The target was a protein from a toxin-antitoxin system of Propionibacteriaceae. Its site was a largely helical surface, edged by loops, where an antibody Fv met a mix of aromatic and charged side chains.

Target sequence: MRPDVLSSAVAAPFAVFDGHEAFPTLAAKAARLAFGVAEAQAFEDGNKRLALESALLFLEINGAVLDMSQDHAAHLIWSVATKDVSLDQLIIEFSSCITISTV

Starting Fv: VH: EVQLVQSGAEVKKPGESLKISCKGSGYTFTDKAIGWVRQMPGKGLEWMGIIIPPSSVKRYSPSFQGQVTISADKSITTAYLQWSSLKASDTAMYYCARVTYDGFILLYNLWGQGTLVTVSS VL: DIVMTQTPLSSPVTLGQPASISCRSSQSLLDSDGATHLSWLQQRPGQPPRLLIYEVSNRYSGVPDRFSGSGAGTDFTLKISRVEAEDVGVYYCMQTNGPRGTFGGGTKVEIK

Structure prediction before any mutation:
Amino acid sequence: MRPDVLSSAVAAPFAVFDGHEAFPTLAAKAARLAFGVAEAQAFEDGNKRLALESALLFLEINGAVLDMSQDHAAHLIWSVATKDVSLDQLIIEFSSCITISTV
Amino acid sequence: EVQLVQSGAEVKKPGESLKISCKGSGYTFTDKAIGWVRQMPGKGLEWMGIIIPPSSVKRYSPSFQGQVTISADKSITTAYLQWSSLKASDTAMYYCARVTYDGFILLYNLWGQGTLVTVSS
Amino acid sequence: DIVMTQTPLSSPVTLGQPASISCRSSQSLLDSDGATHLSWLQQRPGQPPRLLIYEVSNRYSGVPDRFSGSGAGTDFTLKISRVEAEDVGVYYCMQTNGPRGTFGGGTKVEIK
Repeated sequence: MRPDVLSSAVAAPFAVFDGHEAFPTLAAKAARLAFGVAEAQAFEDGNKRLALESALLFLEINGAVLDMSQDHAAHLIWSVATKDVSLDQLIIEFSSCITISTV
Repeated sequence: EVQLVQSGAEVKKPGESLKISCKGSGYTFTDKAIGWVRQMPGKGLEWMGIIIPPSSVKRYSPSFQGQVTISADKSITTAYLQWSSLKASDTAMYYCARVTYDGFILLYNLWGQGTLVTVSS
Repeated sequence: DIVMTQTPLSSPVTLGQPASISCRSSQSLLDSDGATHLSWLQQRPGQPPRLLIYEVSNRYSGVPDRFSGSGAGTDFTLKISRVEAEDVGVYYCMQTNGPRGTFGGGTKVEIK
């Protein structure tokens, strides 16, 4: 396990430049988190699963859900890991599928 | 029953366009990916590309990038493979397959019957 | 792209005898999650392909136990312990390490 790479991946969604959030929406933050975890490969295994599950958990604790089939989400995360989907594309896909939940 | 039914055989001339179809039934079409596979006469299988119907995200083999278009219409549960200008070398059998993601394990576990495309002068 | 190489091209076999098919990938099929993404397909004459084995060694539903898969990394084997008449056809290995797949060239199994 590579803690410094994982720590960077977890922190990146909350980056601020000139007083502005780099990832201002929940969807953008969740996408950045998933992207960072998938690319970091901090663990010997389970990195794609962790990327997806961490993004889903992040959304859930912030009152949102990703309204996307499991196969669709897996396809996107795998495509990030193989470098076939960019961060910008992932943000677009997540943003189109976010639903705000009331608990 | 769960099935993929492809459009019928086609006989075309070089330079003509063509759009063949793969209709999924008996399952939630938008939950699964569709892949396309070419088999030239007497030859092996060639992976062409994949689409998840509700997503704009597609992936093509480098050999087929820019040569064909993969698309889907979720309202009629149908995936498509399309050429803007056919060549004689496009003569082949074309299969669609449903691709199930079981976590991060891909299963090509349901296949259409194939569409024979013949391109000749 | 990952290149998949199968040997032999043709495997004539006496009924009831074993057959063995080899597949080699140009790079490891072990992904970052510790899974190895190699499948085997069967195509009987005049039919579409069907899934036999996924993830190196797991038989798909309805596949007889005379089919077995093995291997790791870049080297994989499909075995048929006792070839039956219905096993005639072409067998393909397929890598699925990511959304883009690649097939091997195929191995024809036939009865001599």

All structures and outcomes here were predicted computationally, and none was measured. Numbering is sequential along each chain; binder residues carry VH or VL, and unprefixed residues belong to the target. The Fv initially lay across the helix bearing D71, H75 and W78, reaching K48 on one flank and D84 on another.

The first step was VH Y101→L + VL H37→F. The tyrosine lay along D71, A74, H75 and W78, hydrogen-bonding to H75 and, through its backbone, to D71; the histidine rested on W78. Predicted affinity decreased sharply, and the start remained the incumbent. No reliable complex emerged, though leucine's lack of a ring and hydroxyl offered a plausible explanation.

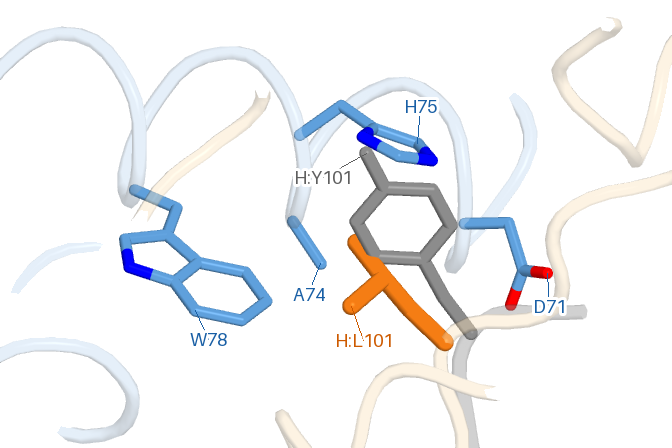
VH Y101→L is shown beside D71, A74, H75 and W78, with the old side chain gray, the new one orange and target residues blue. Dashes in these pictures mark polar contacts in a single prediction; the description keeps to bonds found in a majority of the models.

Next came VH Y101→K + VH I105→Y + VL S32→Q, replacing the same tyrosine, an isoleucine that grazed W78 and a serine skirting the G46 loop. The variant ranked far worse and could not be placed with certainty. A flexible, charged lysine probably suited the tyrosine's seat poorly, although the other edits may have contributed.

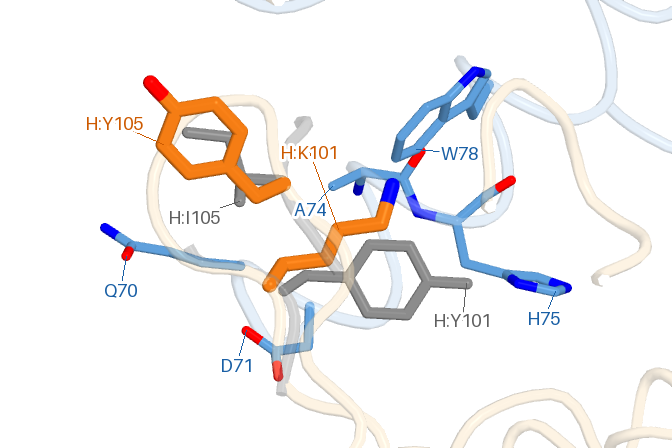
VH Y101→K + VH I105→Y are overlaid on the earlier pose near D71, H75 and W78.

VH I52→F + VH V57→I enlarged two CDR-H2 residues, the first touching H72 and H75, the second L76 and E93. The modelled interface improved, and this became the incumbent. The phenylalanine added D71 to both histidines, while the new isoleucine shifted to V85. VH R59 gained a salt bridge to D84 and VL S32 a backbone hydrogen bond to G46, though VH S55 lost its bond to H72. A broad ring may have covered the histidines better, but neither edit was tested alone.

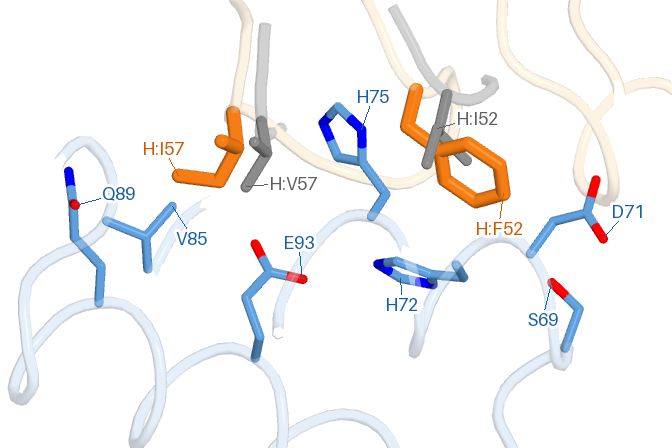
VH I52→F + VH V57→I appear with D71, H72, H75, V85 and E93.

VH I50→L + VH F52→Y changed a residue with no lasting contact and gave the new ring a hydroxyl. Computed binding held about level, so the incumbent stayed. Tyrosine kept the ring's packing and hydrogen-bonded to S69 and the H72 backbone, gains perhaps offset as VH P54 left H72 and VH L106 left W78.

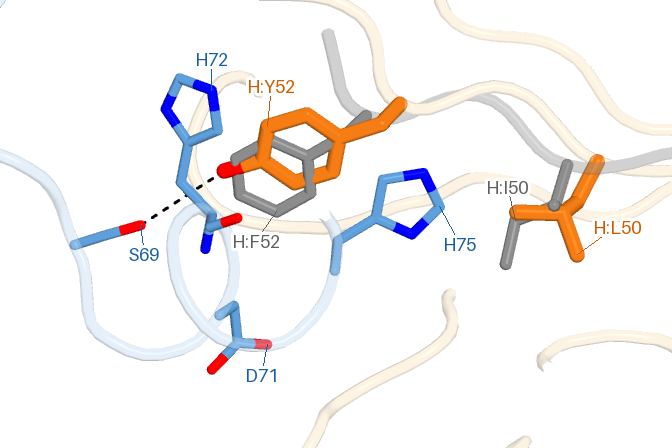
VH I50→L + VH F52→Y are drawn near S69, D71, H72 and H75.

In VH S56→N + VH I57→F + VH F104→A, the serine had no regular partner, the isoleucine touched V85, and the phenylalanine sat among K48, R49, A74, I77 and W78. The modelled interaction got much weaker, with no dependable pose. Alanine would have left that pocket largely empty, which seemed the likeliest cause.

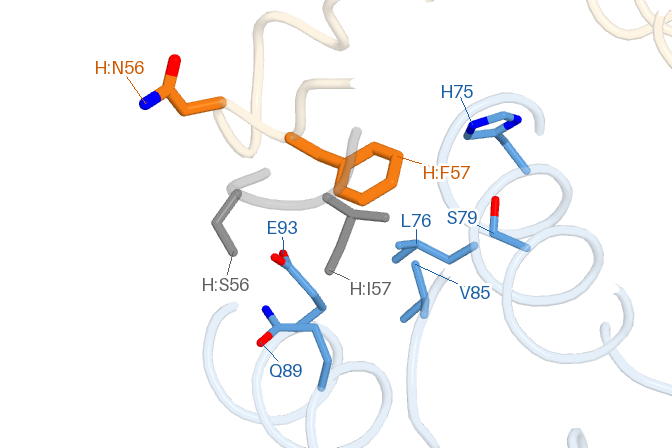
VH S56→N + VH I57→F are shown near L76, V85 and E93.

VH F104→L + VL D33→I + VL T96→R altered the same pocket residue, a threonine at the edge of W78, and an aspartate that bonded to the N47–R49 backbone and paired with the charges of K48 and R49. Computed binding went down steeply, leaving the geometry uncertain. Isoleucine could supply none of the aspartate's polar bonds, but the lost ring or added arginine could also have mattered.

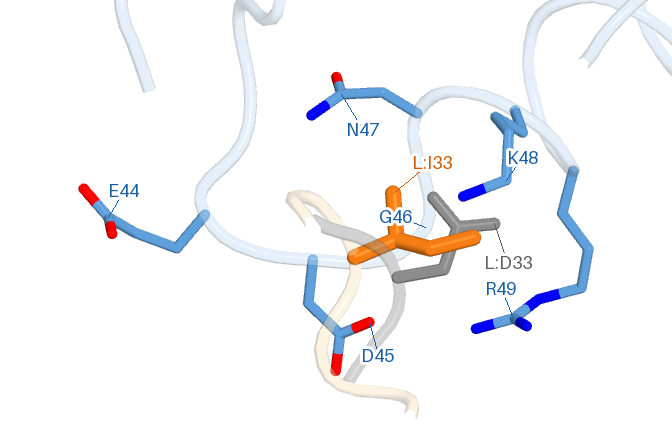
VL D33→I is laid onto the earlier pose beside target residues E44 to R49.

VH F52→A + VH S55→I removed the ring over D71, H72 and H75 and replaced a serine that brushed H72 and E93. This pair ranked far worse. Alanine reached only H75, isoleucine found no stable partner, and the V85 contact and the VH R59 salt bridge disappeared. The loop probably needed bulk at VH 52 to sit properly.

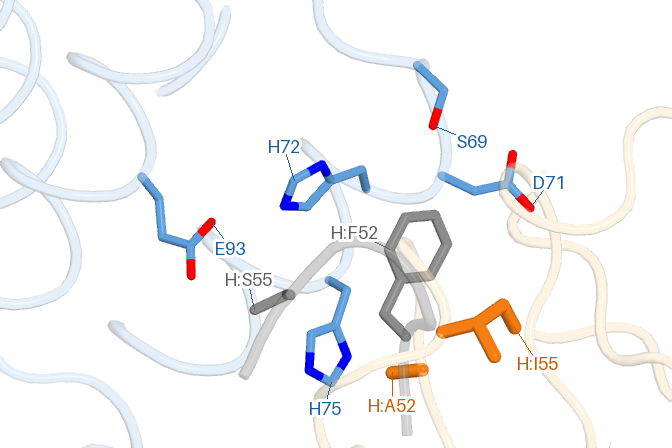
VH F52→A + VH S55→I appear beside D71, H72, H75 and E93.

The step VH K32→D + VH Y101→E changed two neighbours of D71, including the lysine salt-bridged to it. Predicted affinity decreased greatly, and no trustworthy arrangement was found. Both new carboxylates would have faced the target's aspartate, so repulsion likely compounded the loss of the ring.

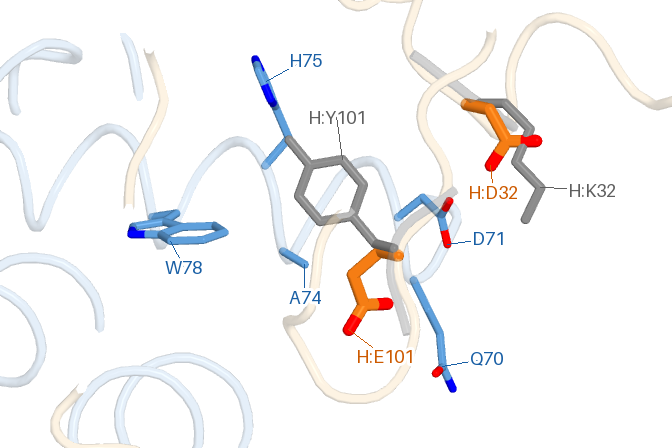
VH K32→D + VH Y101→E are superimposed on the earlier pose near D71, H75 and W78.

VH Y101→N + VL H37→A + VL R100→K exchanged the tyrosine along the helix, the histidine on W78 and an arginine just reaching D84. The modelled interface deteriorated badly. Asparagine preserved the hydrogen bonds to D71 and H75 but lost the packing against A74, H75 and W78, and neither new VL residue held a contact. Those hydrogen bonds were apparently insufficient without the surrounding packing.

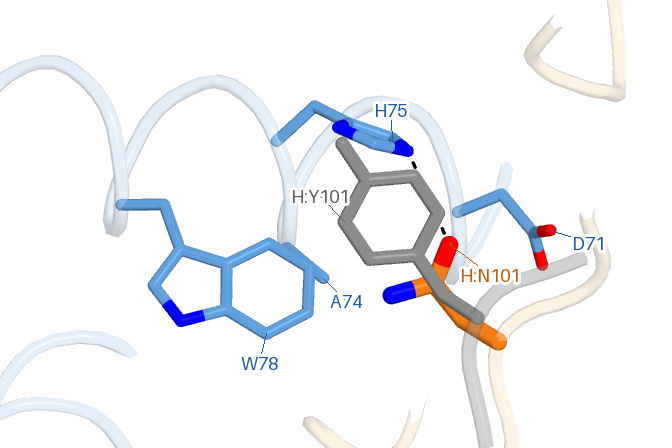
VH Y101→N is drawn with D71, A74, H75 and W78.

With VH I57→H + VL H37→I + VL N97→W, the outgoing residues touched V85, rested on W78 and grazed W78, respectively. The ranking hardly moved, and the edits were not kept. The new histidine retained V85 and bonded to the D84 backbone. The tryptophan met W78, but VL I37, VH Y101 and VH L106 no longer packed there, suggesting an even trade.

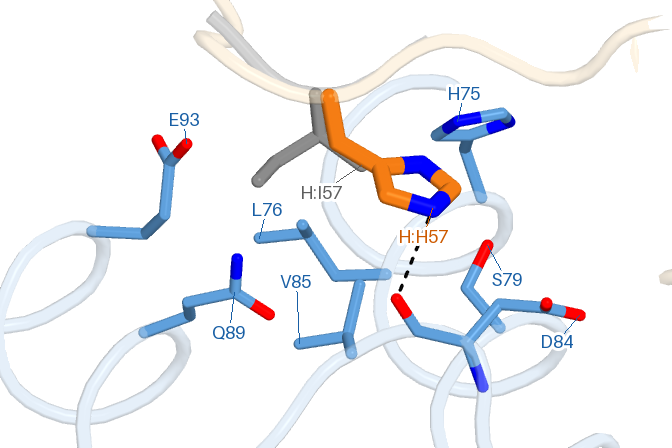
VH I57→H is shown near L76, D84, V85 and E93.

VH S55→N + VH F104→R + VL T96→Y combined a change at the pocket phenylalanine with edits on the fringes of H72 and W78. The modelled interaction became far weaker, and its pose was unresolved. Arginine would have put positive charge beside K48 and R49 in a partly hydrophobic pocket, a likely mismatch.

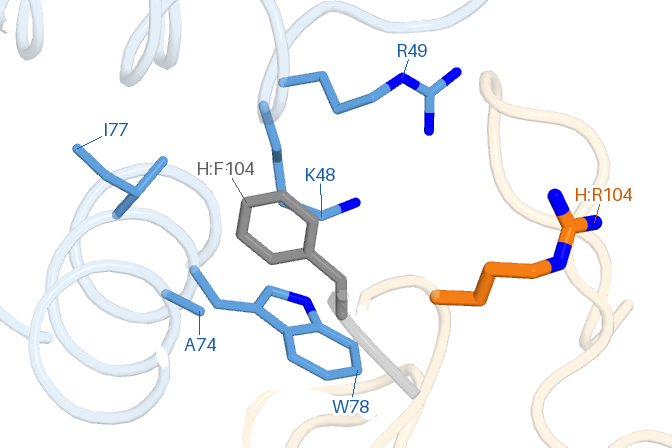
VH F104→R is overlaid on the earlier pose among K48, R49, A74, I77 and W78.

VH L106→I + VL S32→P + VL G98→A involved a leucine against W78, the serine bonded to G46, and a glycine near W78 and T82. Predicted affinity was essentially unchanged, and the incumbent stood. Isoleucine and alanine both touched W78, while proline, lacking a backbone NH, traded the G46 bond for contact with E44. These positions seemed tolerant.

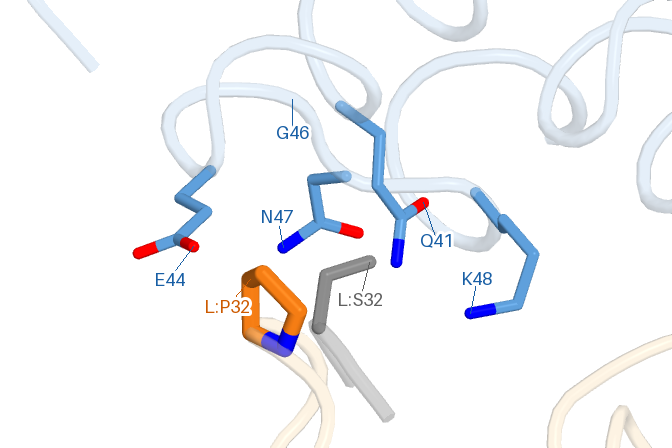
VL S32→P appears beside E44, G46, N47 and K48.

VH L106→P + VL G98→K revisited that leucine and glycine beside W78. This too ranked about level and was set aside. Proline let go of W78 while lysine lay against W78 and T82, possibly compensating with its long aliphatic stem.

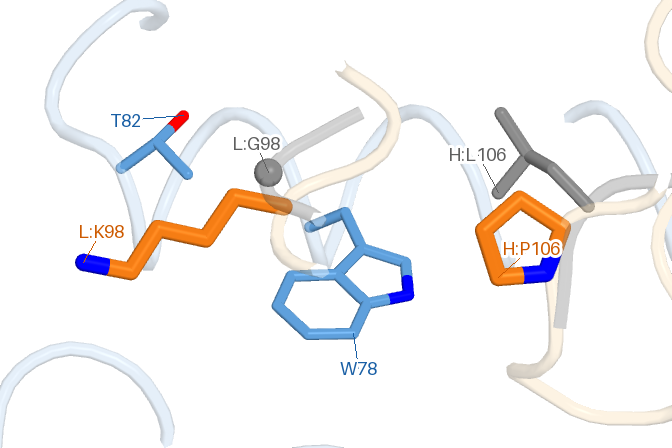
VH L106→P + VL G98→K are drawn with W78 and T82.

In VH P54→K + VH R59→L + VL H37→Q, the proline touched H72, the arginine formed a salt bridge with D84, and the histidine leaned on W78. Computed binding went up substantially, making this the incumbent. Each replacement packed against the same partner, although leucine gave up the salt bridge. Elsewhere VH I50 met H75, and VH F104 reached L52 and formed a backbone hydrogen bond to W78. Better overall seating was possible, but those gains had also appeared in neutral steps, so the contacts neither explained the improvement nor singled out an edit.

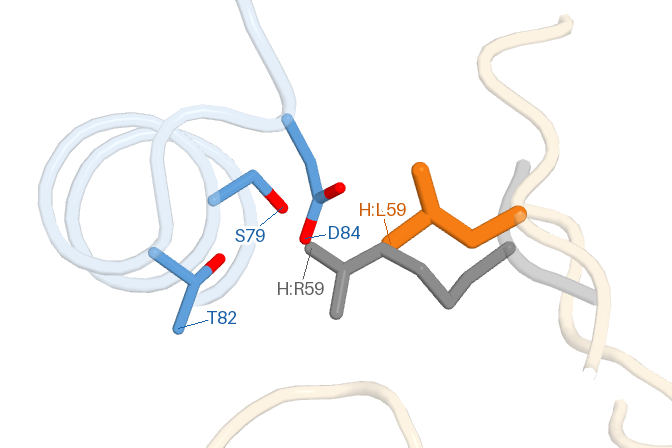
VH R59→L is shown beside S79, T82 and D84.

VH I57→F + VH F104→R + VL D33→G changed the isoleucine now on V85 and E93, the pocket ring, and the aspartate holding the N47–R49 backbone. The modelled interface deteriorated severely, with no credible placement. Losing both the pocket packing and the adjacent polar grip was the probable reason.

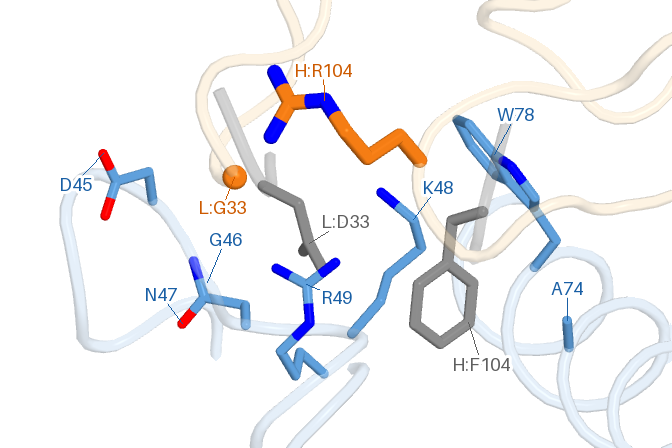
VH F104→R + VL D33→G are laid onto the earlier pose near N47, K48, R49 and W78.

VH F52→S + VL D31→Y replaced the ring over D71, H72 and H75 and an aspartate that paired with K48 and touched W78. The result ranked far worse and yielded no reliable structure. Serine was probably too small, echoing alanine there, while tyrosine could not have kept the salt bridge.

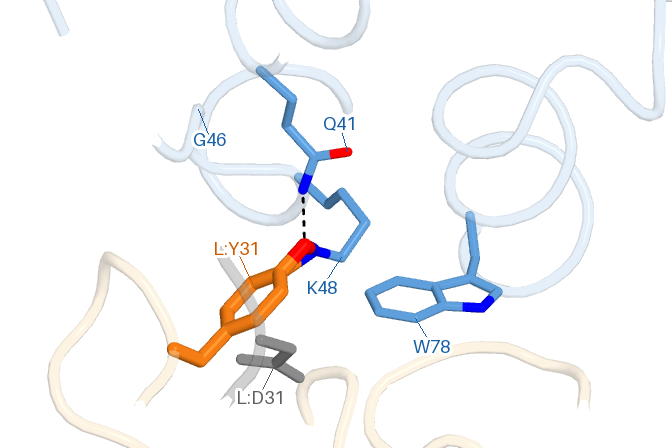
VL D31→Y appears with Q41, G46, K48 and W78.

The best design overall carried VH I52→F + VH P54→K + VH V57→I + VH R59→L + VL H37→Q, and its predicted affinity was far above that of the start.

Final Fv: VH: EVQLVQSGAEVKKPGESLKISCKGSGYTFTDKAIGWVRQMPGKGLEWMGIIFPKSSIKLYSPSFQGQVTISADKSITTAYLQWSSLKASDTAMYYCARVTYDGFILLYNLWGQGTLVTVSS VL: DIVMTQTPLSSPVTLGQPASISCRSSQSLLDSDGATQLSWLQQRPGQPPRLLIYEVSNRYSGVPDRFSGSGAGTDFTLKISRVEAEDVGVYYCMQTNGPRGTFGGGTKVEIK

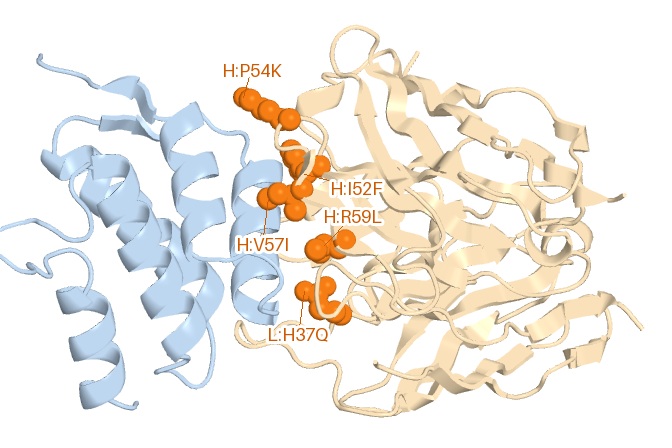
The whole final complex is shown with the target pale blue, the binder pale orange and side chains differing from the start as orange spheres.

For this target, the predictions favored aromatic rings along the D71–W78 helix: tyrosine at VH 101, phenylalanine in the pocket at VH 104, and phenylalanine or tyrosine at VH 52. Around them they favored complementary charges, with VH K32 facing D71, and VL D31 and VL D33 facing K48, the latter also gripping the nearby backbone. Lysine at VH 54, leucine at VH 59 and glutamine at VL 37 were favored as a set, while VH 57, VH 106, VL 32 and VL 98 accepted some variety.

Because edits always came in groups, each assignment remained an inference. The patterns to avoid were replacing the three rings with small, aliphatic or charged side chains, placing acids beside D71 or arginine beside K48 and R49, and removing the VL aspartates.